# Antibody Fv variants against an ArsR/SmtB family transcription factor from Minwuia

Target sequence (possibly one domain of the protein): MTAAEAFAALGHESRLAILQFLVECGPEGADASTMSAELSIPWTTLSHHLDHLKRTGLVRAAREGRRLVHTAEFAAVQRLSTFLLRNCCSRQTQTPSQRSEDHGPTPARAHRR

Starting Fv: VH: QVQLVQSGAEVKKPGSSVKVSCKASGGEFIFNQISWVRQAPGQGLEWMGSIALRIGNTNYAQKFQGRVTITADESTSTAYMELSSLRSEDTAVYYCARNRFARFDHWGQGTLVTVSS VL: DIQMTQSPSSVSASVGDRVTITCRASQGDPYVFNWYQQKPGKAPKLLIYAADKLQSGVPSRFSGSGSGTDFTLTISSLQPEDFATYYCQQLGYIVTFGQGTKVEIK

Computed backbone of the complex, before any changes:
């Protein structure tokens, strides 16, 4: 799964709402009937969105008795957030440590990170 | 605690419209689904429609399609139900109810709408 | 539209009796199934959600069971305060209530 594919899956208002709902549910998750009822999404439409989210790895399903319970893959969601923020502000860390012509013993003024 | 407070009773003439409000307090309004349910005197509960505030979806019972409009104003935490082309059969108590976690866990106090000539 | 058939329409019972109310949906699609109590002049009150889960604050003499299209509400030992009308609900993106069952104390 690429980051681009995951973000494309979330570029739909219903799929974004489904993911946010499942994040809110936490590890207990929800079955499709609960999501259909609360999000006001018809069953067949919801089923297609869940399949899409599962293919990207953002949502996982597991059988609990007769119920198919969906959960958000928190690690996958976390990776997308981290991907967007990777190297935040790194190009704004140019702080001169001292004069650029420093010749003597000078504290290491290397820019870093 | 979540509370739903509805507007007061109304008396209407046939052919007119009514707009009932439902103000929510407590909890986050955007995560609510608000449903409207009516009950004619001596009758059972009848779902009219709902609005899912997270994504703005509205759904209406087939019987009311074309006559009911459900809206919400997030800034005032208020949902509205407007029923047009009123008839005497529309005399009922109108309830709003919050649907969260797939159950109507909180209900408004009800609004009596009387349609009479 | 989904049809909900609730039975019986009314029941007359004594304090301490076991009361059973049934509800049948015309479709067993992936809808959530709930039960409500309503006393005269009051808004409905949630009793049971997701077929068999007891709402907070509801006495344990109430229980729910069923799956698919057939559901049951049971009051194990009827109390005087249980005089009310009971409604089943099938909840999805559309919502349907049963016609109600009036429980009367003998």
């Amino acid at each position: 799964m690429t980051a681009a594919e995951a973000f494309a899956a979330l570029g739909h208002e219903s799929r974004l709402a489904i993911l946010q709902f499942l994040v809110e549910c936490g590890p207990e998750g929800a079955d499709a009937s609960t999501m259909s009822a609360e999000l006001s999404i018809p069953w067949t439409t919801l089923s297609h969105h869940l399949d899409h989210l599962k293919r990207t790895g953002l949502v996982r399903a597991a059988r609990e008795g007769r119920r198919l319970v969906h959960t958000a893959e928190f690690a996958a969601v976390q990776r997308l957030s981290t991907f967007l923020l990777r190297n935040c502000c790194s190009r704004q860390t140019q702080t001169p440590s001292q004069r650029s012509e420093d010749h003597g013993p000078t504290p290491a003024r290397a820019h870093r990170r | 605690q979540v509370q739903l407070v509805q507007s007061g009773a109304e008396v209407k003439k046939p052919g007119s419209s009514v707009k009932v409000s439902c103000k929510a307090s407590g909890g986050e309004f955007i995560f609510n689904q608000i449903s409207w349910v009516r009950q004619a005197p001596g009758q059972g509960l009848e779902w009219m429609g709902s609005i899912a505030l997270r994504i703005g979806n509205t759904n209406y019972a087939q019987k009311f399609q074309g006559r009911v409009t459900i809206t919400a104003d997030e800034s005032t935490s208020t949902a509205y139900m407007e029923l047009s082309s009123l008839r005497s059969e529309d005399t009922a108590v109108y309830y709003c109810a919050r649907n969260r976690f797939a159950r109507f866990d909180h209900w408004g106090q009800g609004t009596l709408v009387t349609v009479s000539s | 539209d989904i049809q909900m058939t609730q039975s019986p329409s009314s029941v007359s019972a004594s304090v301490g009796d076991r009361v059973t109310i049934t509800c049948r949906a015309s479709q067993g699609d992936p809808y959530v199934f709930n039960w409500y109590q309503q006393k005269p002049g009051k808004a409905p009150k949630l009793l049971i959600y997701a077929a068999d889960k007891l709402q907070s604050g509801v006495p344990s003499r109430f229980s729910g069971s069923g799956s698919g299209t057939d559901f049951t509400l049971t009051i194990s030992s009827l109390q005087p305060e249980d005089f009310a009308t009971y409604y089943c609900q099938q909840l999805g993106y559309i919502v349907t209530f049963g016609q109600g069952t009036k429980v009367e104390i003998k």

The site comprised helical target residues from Glu13 to Cys25 and from Ser33 to Thr44, along with Asp31, Ser40, Ile41 and Pro42 in loops. All structures and outcomes here were computed, and no measurement of affinity supports them.

Binder residues carry H: (heavy chain) or L: (light chain) and are numbered sequentially along each chain; unprefixed residues are the target's. Each variant was built on, and compared with, the incumbent, the best design so far. The first incumbent was the starting Fv, which could not be placed reliably on the target.

## Variant 1

H:N59S + L:G92Y weakened predicted binding. The pair shortened a polar side chain in CDR-H2 and added a ring in CDR-L3. Neither design had a dependable pose, so contacts could not explain the loss.

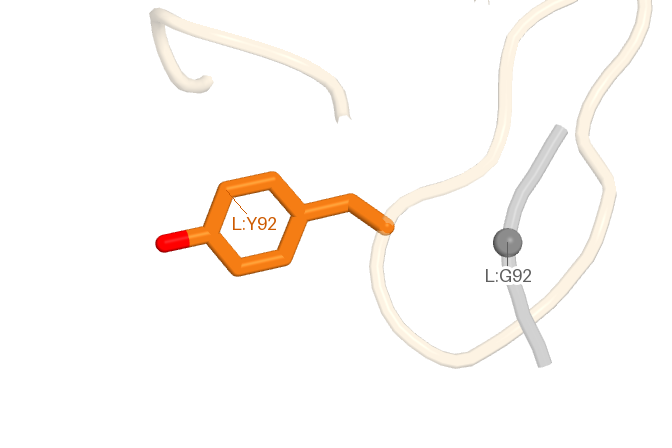
L:G92Y, with the old binder laid onto the new pose and the old side chain gray, the new orange; target residues, blue in these close-ups, are too distant to appear. In every panel, a dashed line is a polar contact in that particular model; the text follows the consensus of the predictions, so the two can differ.

## Variant 2

With H:F31Y + L:Y93G, predicted binding was weaker. CDR-H1 gained a hydroxyl and CDR-L3 lost an aromatic ring. The pose remained uncertain, and neither replacement could be singled out.

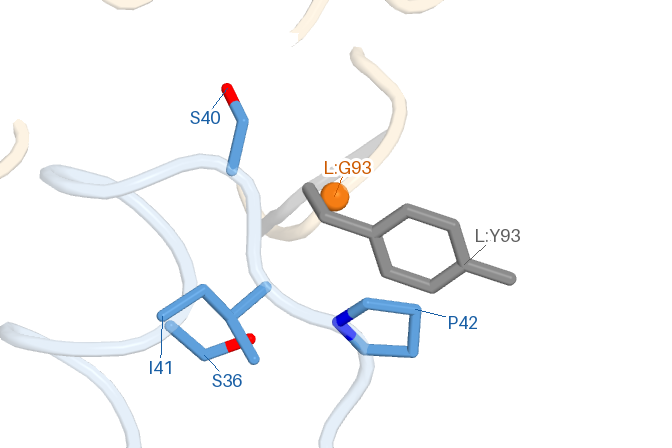
L:Y93G with target Ser36, Ser40, Ile41 and Pro42.

## Variant 3

H:F31I left predicted binding about the same, and the starting Fv stayed the incumbent. Without a settled pose, this exchange of an aromatic for a branched side chain revealed little about CDR-H1.

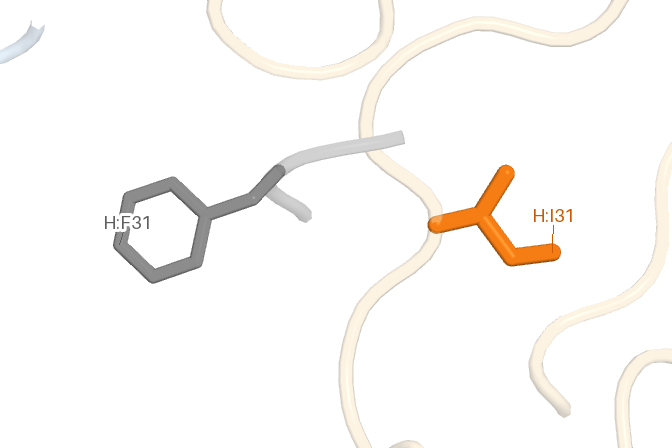
H:F31I, with the old binder laid onto the new pose and no target residue near enough to draw.

## Variant 4

H:Q33D + H:R100I gave weaker predicted binding. Adding an acid to CDR-H1 and removing a positive charge from CDR-H3 may have suited a site containing Glu24 and Glu38 poorly, but no reliable pose was available to support this.

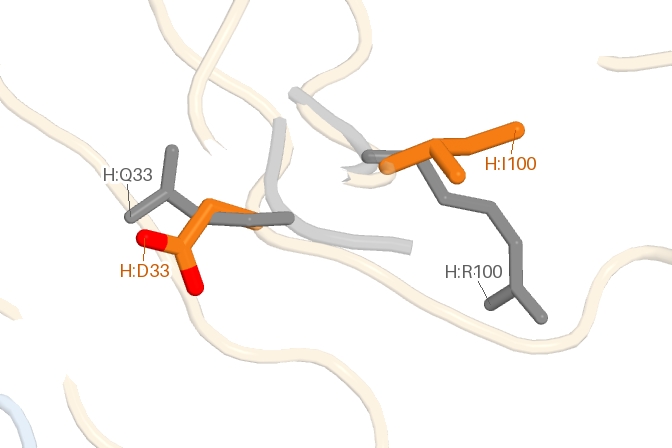
H:Q33D + H:R100I, with the old binder laid onto the new pose and no target residue within drawing range.

## Variant 5

L:P30G strengthened predicted binding and produced a new incumbent. The Fv now had a defined pose, with L:Gly30 of CDR-L1 lightly brushing Ser33, Ser36 and Trp43. Such faint contacts suggested that the gain came from releasing proline's backbone constraint, although later replacements here would have to show whether that alone sufficed.

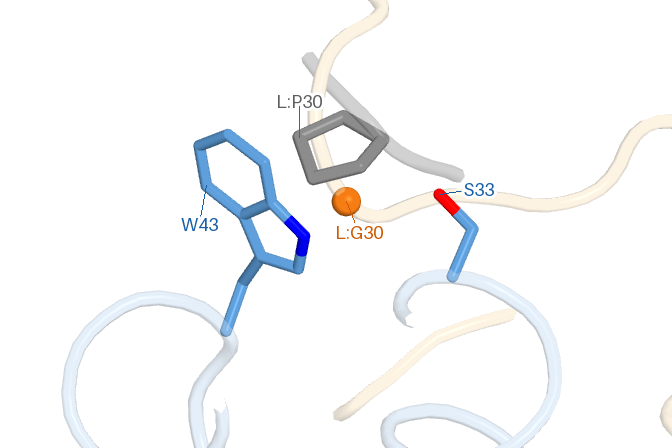
L:P30G with target Ser33 and Trp43.

## Variant 6

Predicted binding was weaker with H:I55V + L:Y31W. In the incumbent, H:Ile55 of CDR-H2 had packed against Ile41, and L:Tyr31 of CDR-L1 had grazed Ser33. The variant had no trustworthy pose. Valine may have been too short for the hydrophobic contact, or tryptophan too bulky; the two were not separated.

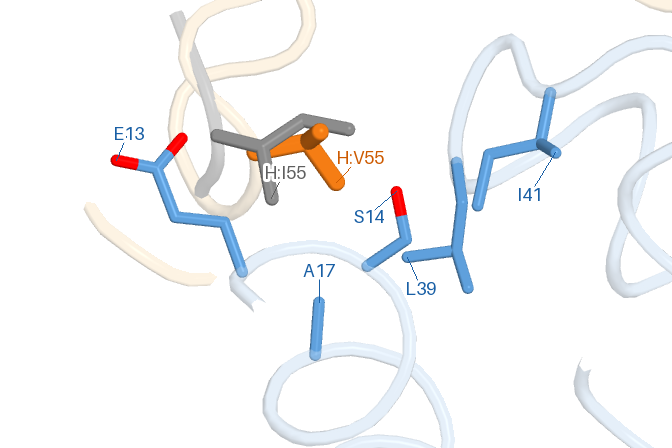
H:I55V with target Glu13, Ser14, Ala17, Leu39 and Ile41.

## Variant 7

H:A52S + L:G30R gave stronger predicted binding, and both were carried forward. H:Ser52 in CDR-H2 kept alanine's marginal contact with Glu38, Leu39 and Ser40. L:Arg30 packed against Trp43, which glycine had only skimmed. Arginine's long chain and flat, charged tip suit an indole ring, making this a plausible, though not isolated, source of the gain.

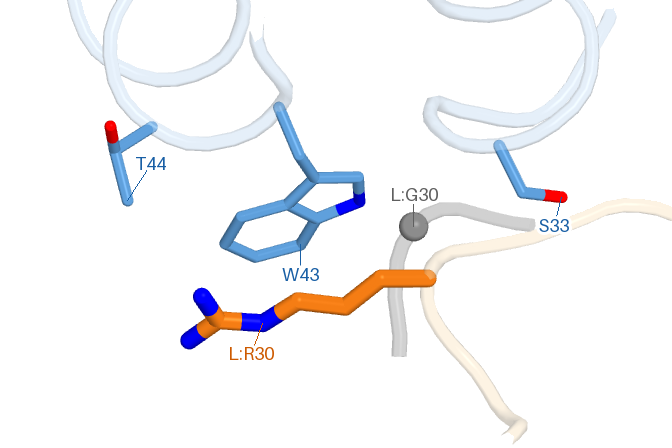
L:G30R with target Ser33, Trp43 and Thr44.

## Variant 8

For H:Q33L + L:R30G, predicted binding was weaker. H:Gln33 in CDR-H1 had hydrogen-bonded to Ser40 and the Ala37 backbone, whereas leucine merely packed on Ser40. L:Gly30 traded the Trp43 packing for a backbone hydrogen bond to Ser33.

Elsewhere, H:Arg54 gained packing on Phe21, H:Asn59 a hydrogen bond to Ser40, and H:Arg100 a salt bridge with Glu24. These apparently did not make up for the losses.

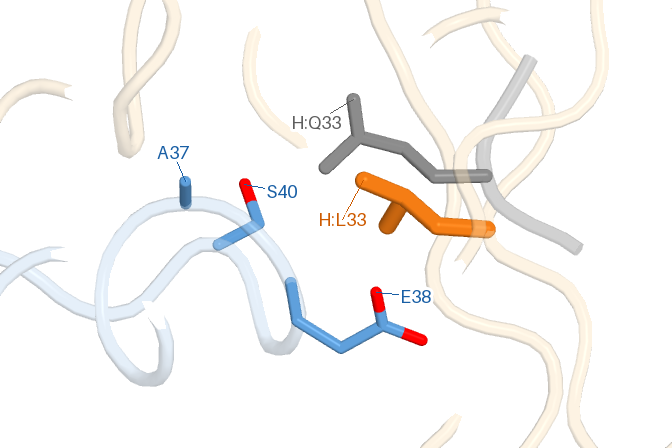
H:Q33L with target Ala37, Glu38 and Ser40.

## Variant 9

L:R30K + L:L91P made predicted binding much weaker. L:Arg30 had rested on Trp43 and L:Leu91 of CDR-L3 on Ala37, but the variant could not be placed with confidence. Lysine retained the charge without the flat tip, and proline may have distorted CDR-L3. Either could have been responsible.

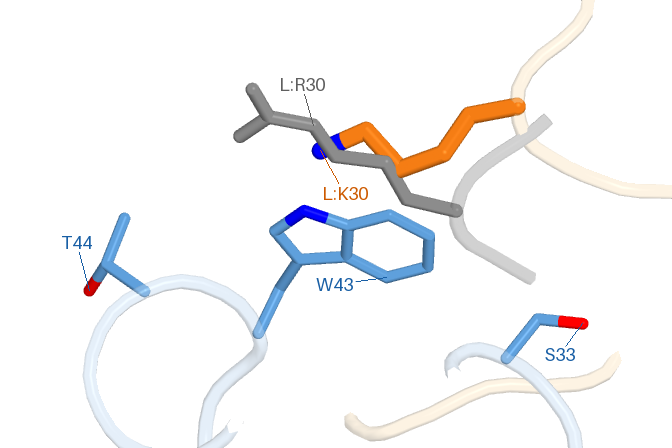
L:R30K with target Ser33, Trp43 and Thr44.

## Variant 10

With H:N99L, predicted binding was stronger, and the variant became the incumbent. In CDR-H3, asparagine's hydrogen bond to the Ala37 backbone gave way to leucine packing on Glu38, while H:Ala102 lost its packing on Thr34. A glutamate has a nonpolar stem, and covering it was probably worth more here than a hydrogen bond that competed with water.

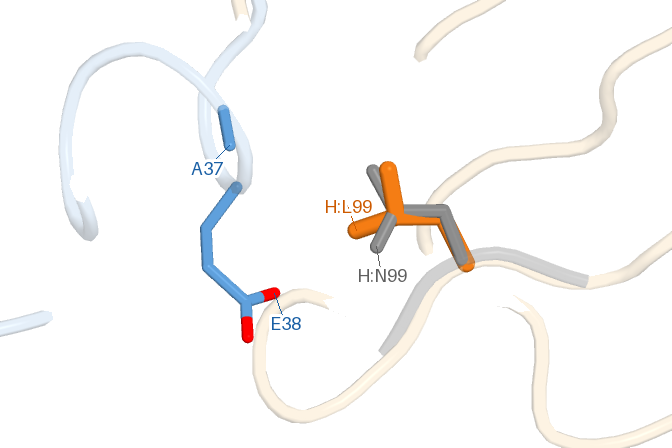
H:N99L with target Ala37 and Glu38.

## Variant 11

L:R30I led to much weaker predicted binding. Arginine's packing on Trp43 was lost along with any reliable pose. Since glycine had supported a pose without that packing, the missing contact seemed an incomplete explanation. Beta-branched isoleucine, like proline, may have restricted a backbone that needed more freedom.

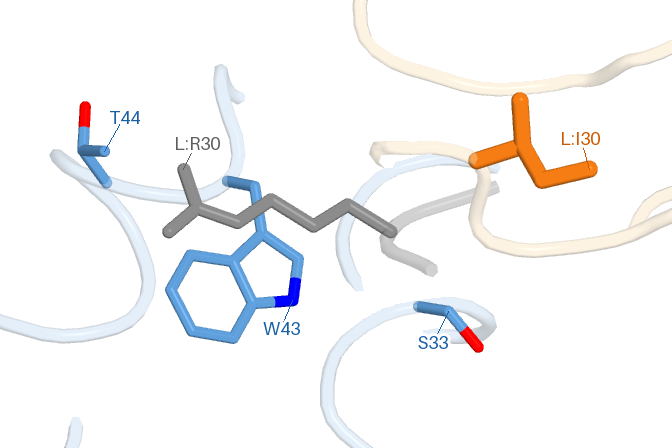
L:R30I, with the variant laid onto the earlier design's pose, beside target Ser33, Trp43 and Thr44.

## Variant 12

Predicted binding weakened with H:R54Q. H:Arg54 in CDR-H2 had packed on Ala17 and formed a salt bridge with Glu24; glutamine made only glancing contact with Leu39. The shorter, neutral side chain presumably lacked both the reach and the charge needed on this helix.

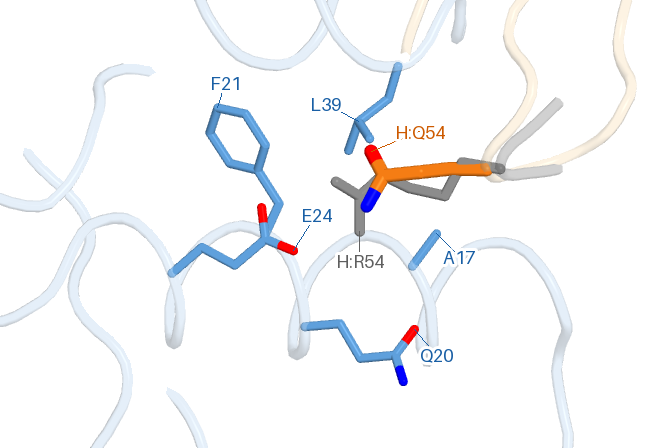
H:R54Q with target Ala17, Gln20, Phe21, Glu24 and Leu39.

## Variant 13

H:N57S + L:L91A left predicted binding essentially unchanged, and neither was kept. H:Ser57 in CDR-H2 lost asparagine's hydrogen bond to the Ser40 backbone, and L:Ala91 only grazed Ala37, where leucine had packed. New packing of H:Phe101 on Phe21 and H:Ala102 on Thr34 may have compensated.

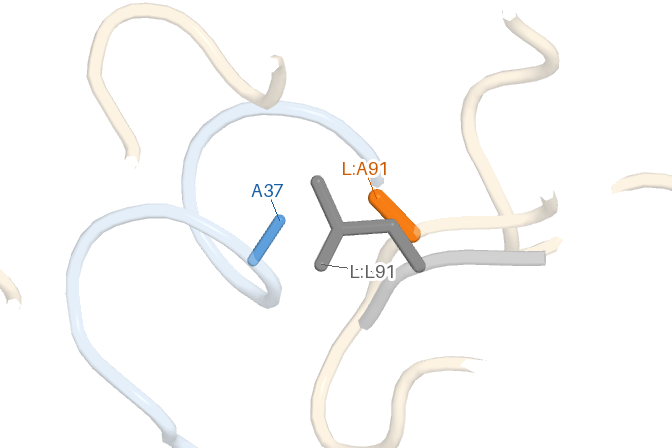
L:L91A with target Ala37.

## Variant 14

H:G56N + H:A102G yielded stronger predicted binding and a new incumbent. H:56 in CDR-H2 had no persistent target contact before or after. In CDR-H3, H:Gly102 lost alanine's backbone hydrogen bond to Glu38 and lay loosely against Thr34 and Glu38.

The gains appeared elsewhere. H:Ser50 hydrogen-bonded to Ser40, while H:Ser52 bonded to the Glu38 backbone and packed on Leu39. Either replacement might have let CDR-H2 seat more closely.

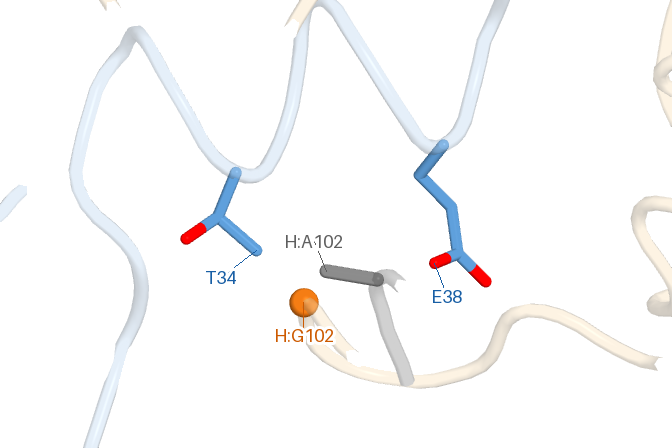
H:A102G with target Thr34 and Glu38.

## Variant 15

After L:F33L, predicted binding was about the same, and the incumbent stood. Neither side chain at this CDR-L1 position engaged the target consistently. Indirectly, H:Gln33 gained packing on Glu38, while H:Leu99 lost its packing there and L:Val32 its packing on Ser33.

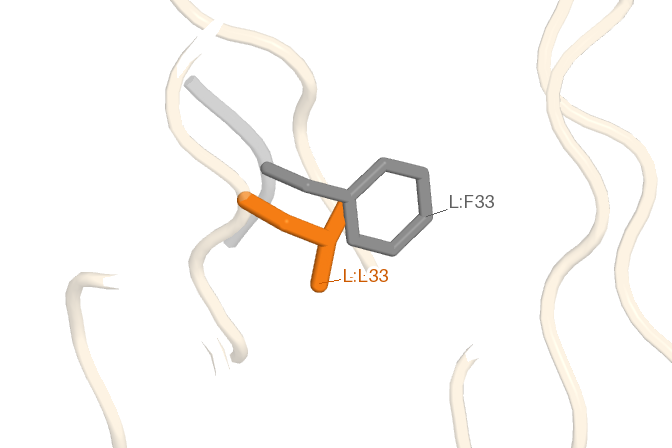
L:F33L, with no target residue close enough to show.

## Variant 16

H:F31I, applied to the current incumbent, gave weaker predicted binding. H:Phe31 had lightly touched Gln20, Glu24 and Glu38; isoleucine brushed only Glu24. H:Arg100 lost its salt bridges with Glu24 and Glu38, and H:Phe101 its packing on Phe21. The ring may therefore have supported CDR-H3, a role that could have gone unseen in variant 3, before a pose had formed.

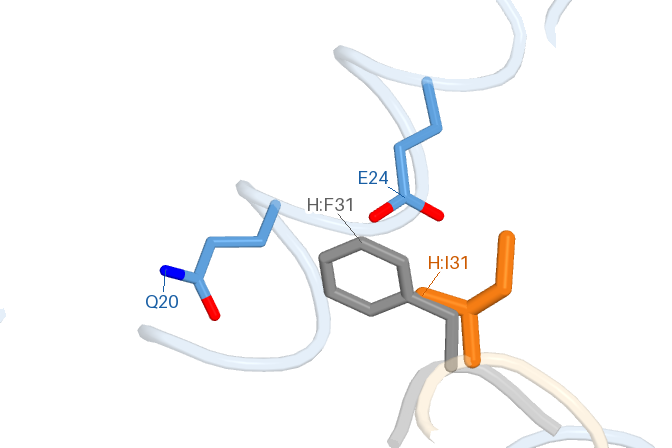
H:F31I with target Gln20 and Glu24.

## The final design

Variant 14 was the best overall, with a confidently modelled interface and much stronger predicted binding than the starting Fv. It carried H:A52S + H:G56N + H:N99L + H:A102G + L:P30R.

Final Fv: VH: QVQLVQSGAEVKKPGSSVKVSCKASGGEFIFNQISWVRQAPGQGLEWMGSISLRINNTNYAQKFQGRVTITADESTSTAYMELSSLRSEDTAVYYCARLRFGRFDHWGQGTLVTVSS VL: DIQMTQSPSSVSASVGDRVTITCRASQGDRYVFNWYQQKPGKAPKLLIYAADKLQSGVPSRFSGSGSGTDFTLTISSLQPEDFATYYCQQLGYIVTFGQGTKVEIK

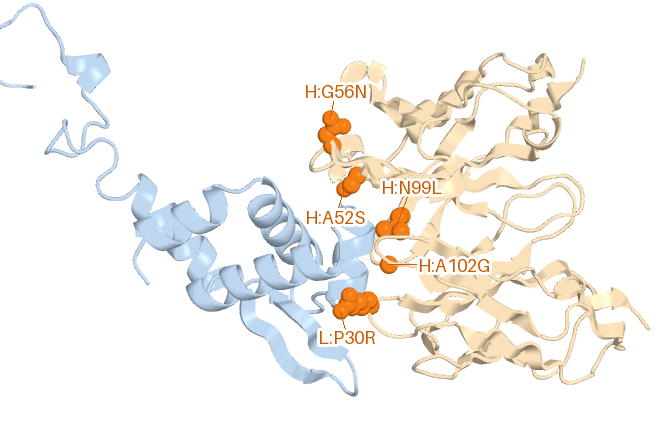
The final complex, with the target pale blue, the binder pale orange and side chains differing from the start as orange spheres.

## What the target wants from a binder

The predictions favored positive charge facing the target's glutamates: H:Arg54 paired with Glu24, and H:Arg100 with Glu24 and Glu38. They also favored nonpolar packing alongside, with H:Ile55 on Glu13, Ala17 and Ile41, H:Phe101 on Phe21, Glu24 and Cys25, and H:Leu99 on Ala37 and Glu38.

From Ala37 to Ser40, the model favored hydrogen-bonding side chains. H:Gln33, H:Ser52 and H:Asn57 bonded to the target backbone and H:Ser50 to Ser40, although H:Asn57 appeared dispensable in one paired variant. In the light chain, L:Arg30 covered Trp43, the L:Arg30 and L:Tyr31 backbones bonded to Ser33, and L:Val32, L:Leu91 and L:Tyr93 packed along the stretch from Ser33 to Pro42. Several of these residues were never varied alone.

Single replacements argued against proline or isoleucine at L:30, glutamine at H:54, asparagine at H:99 and, once the interface had formed, isoleucine in place of H:Phe31. Acid at H:33 and proline at L:91 were disfavored only in pairs, so those cautions were less certain.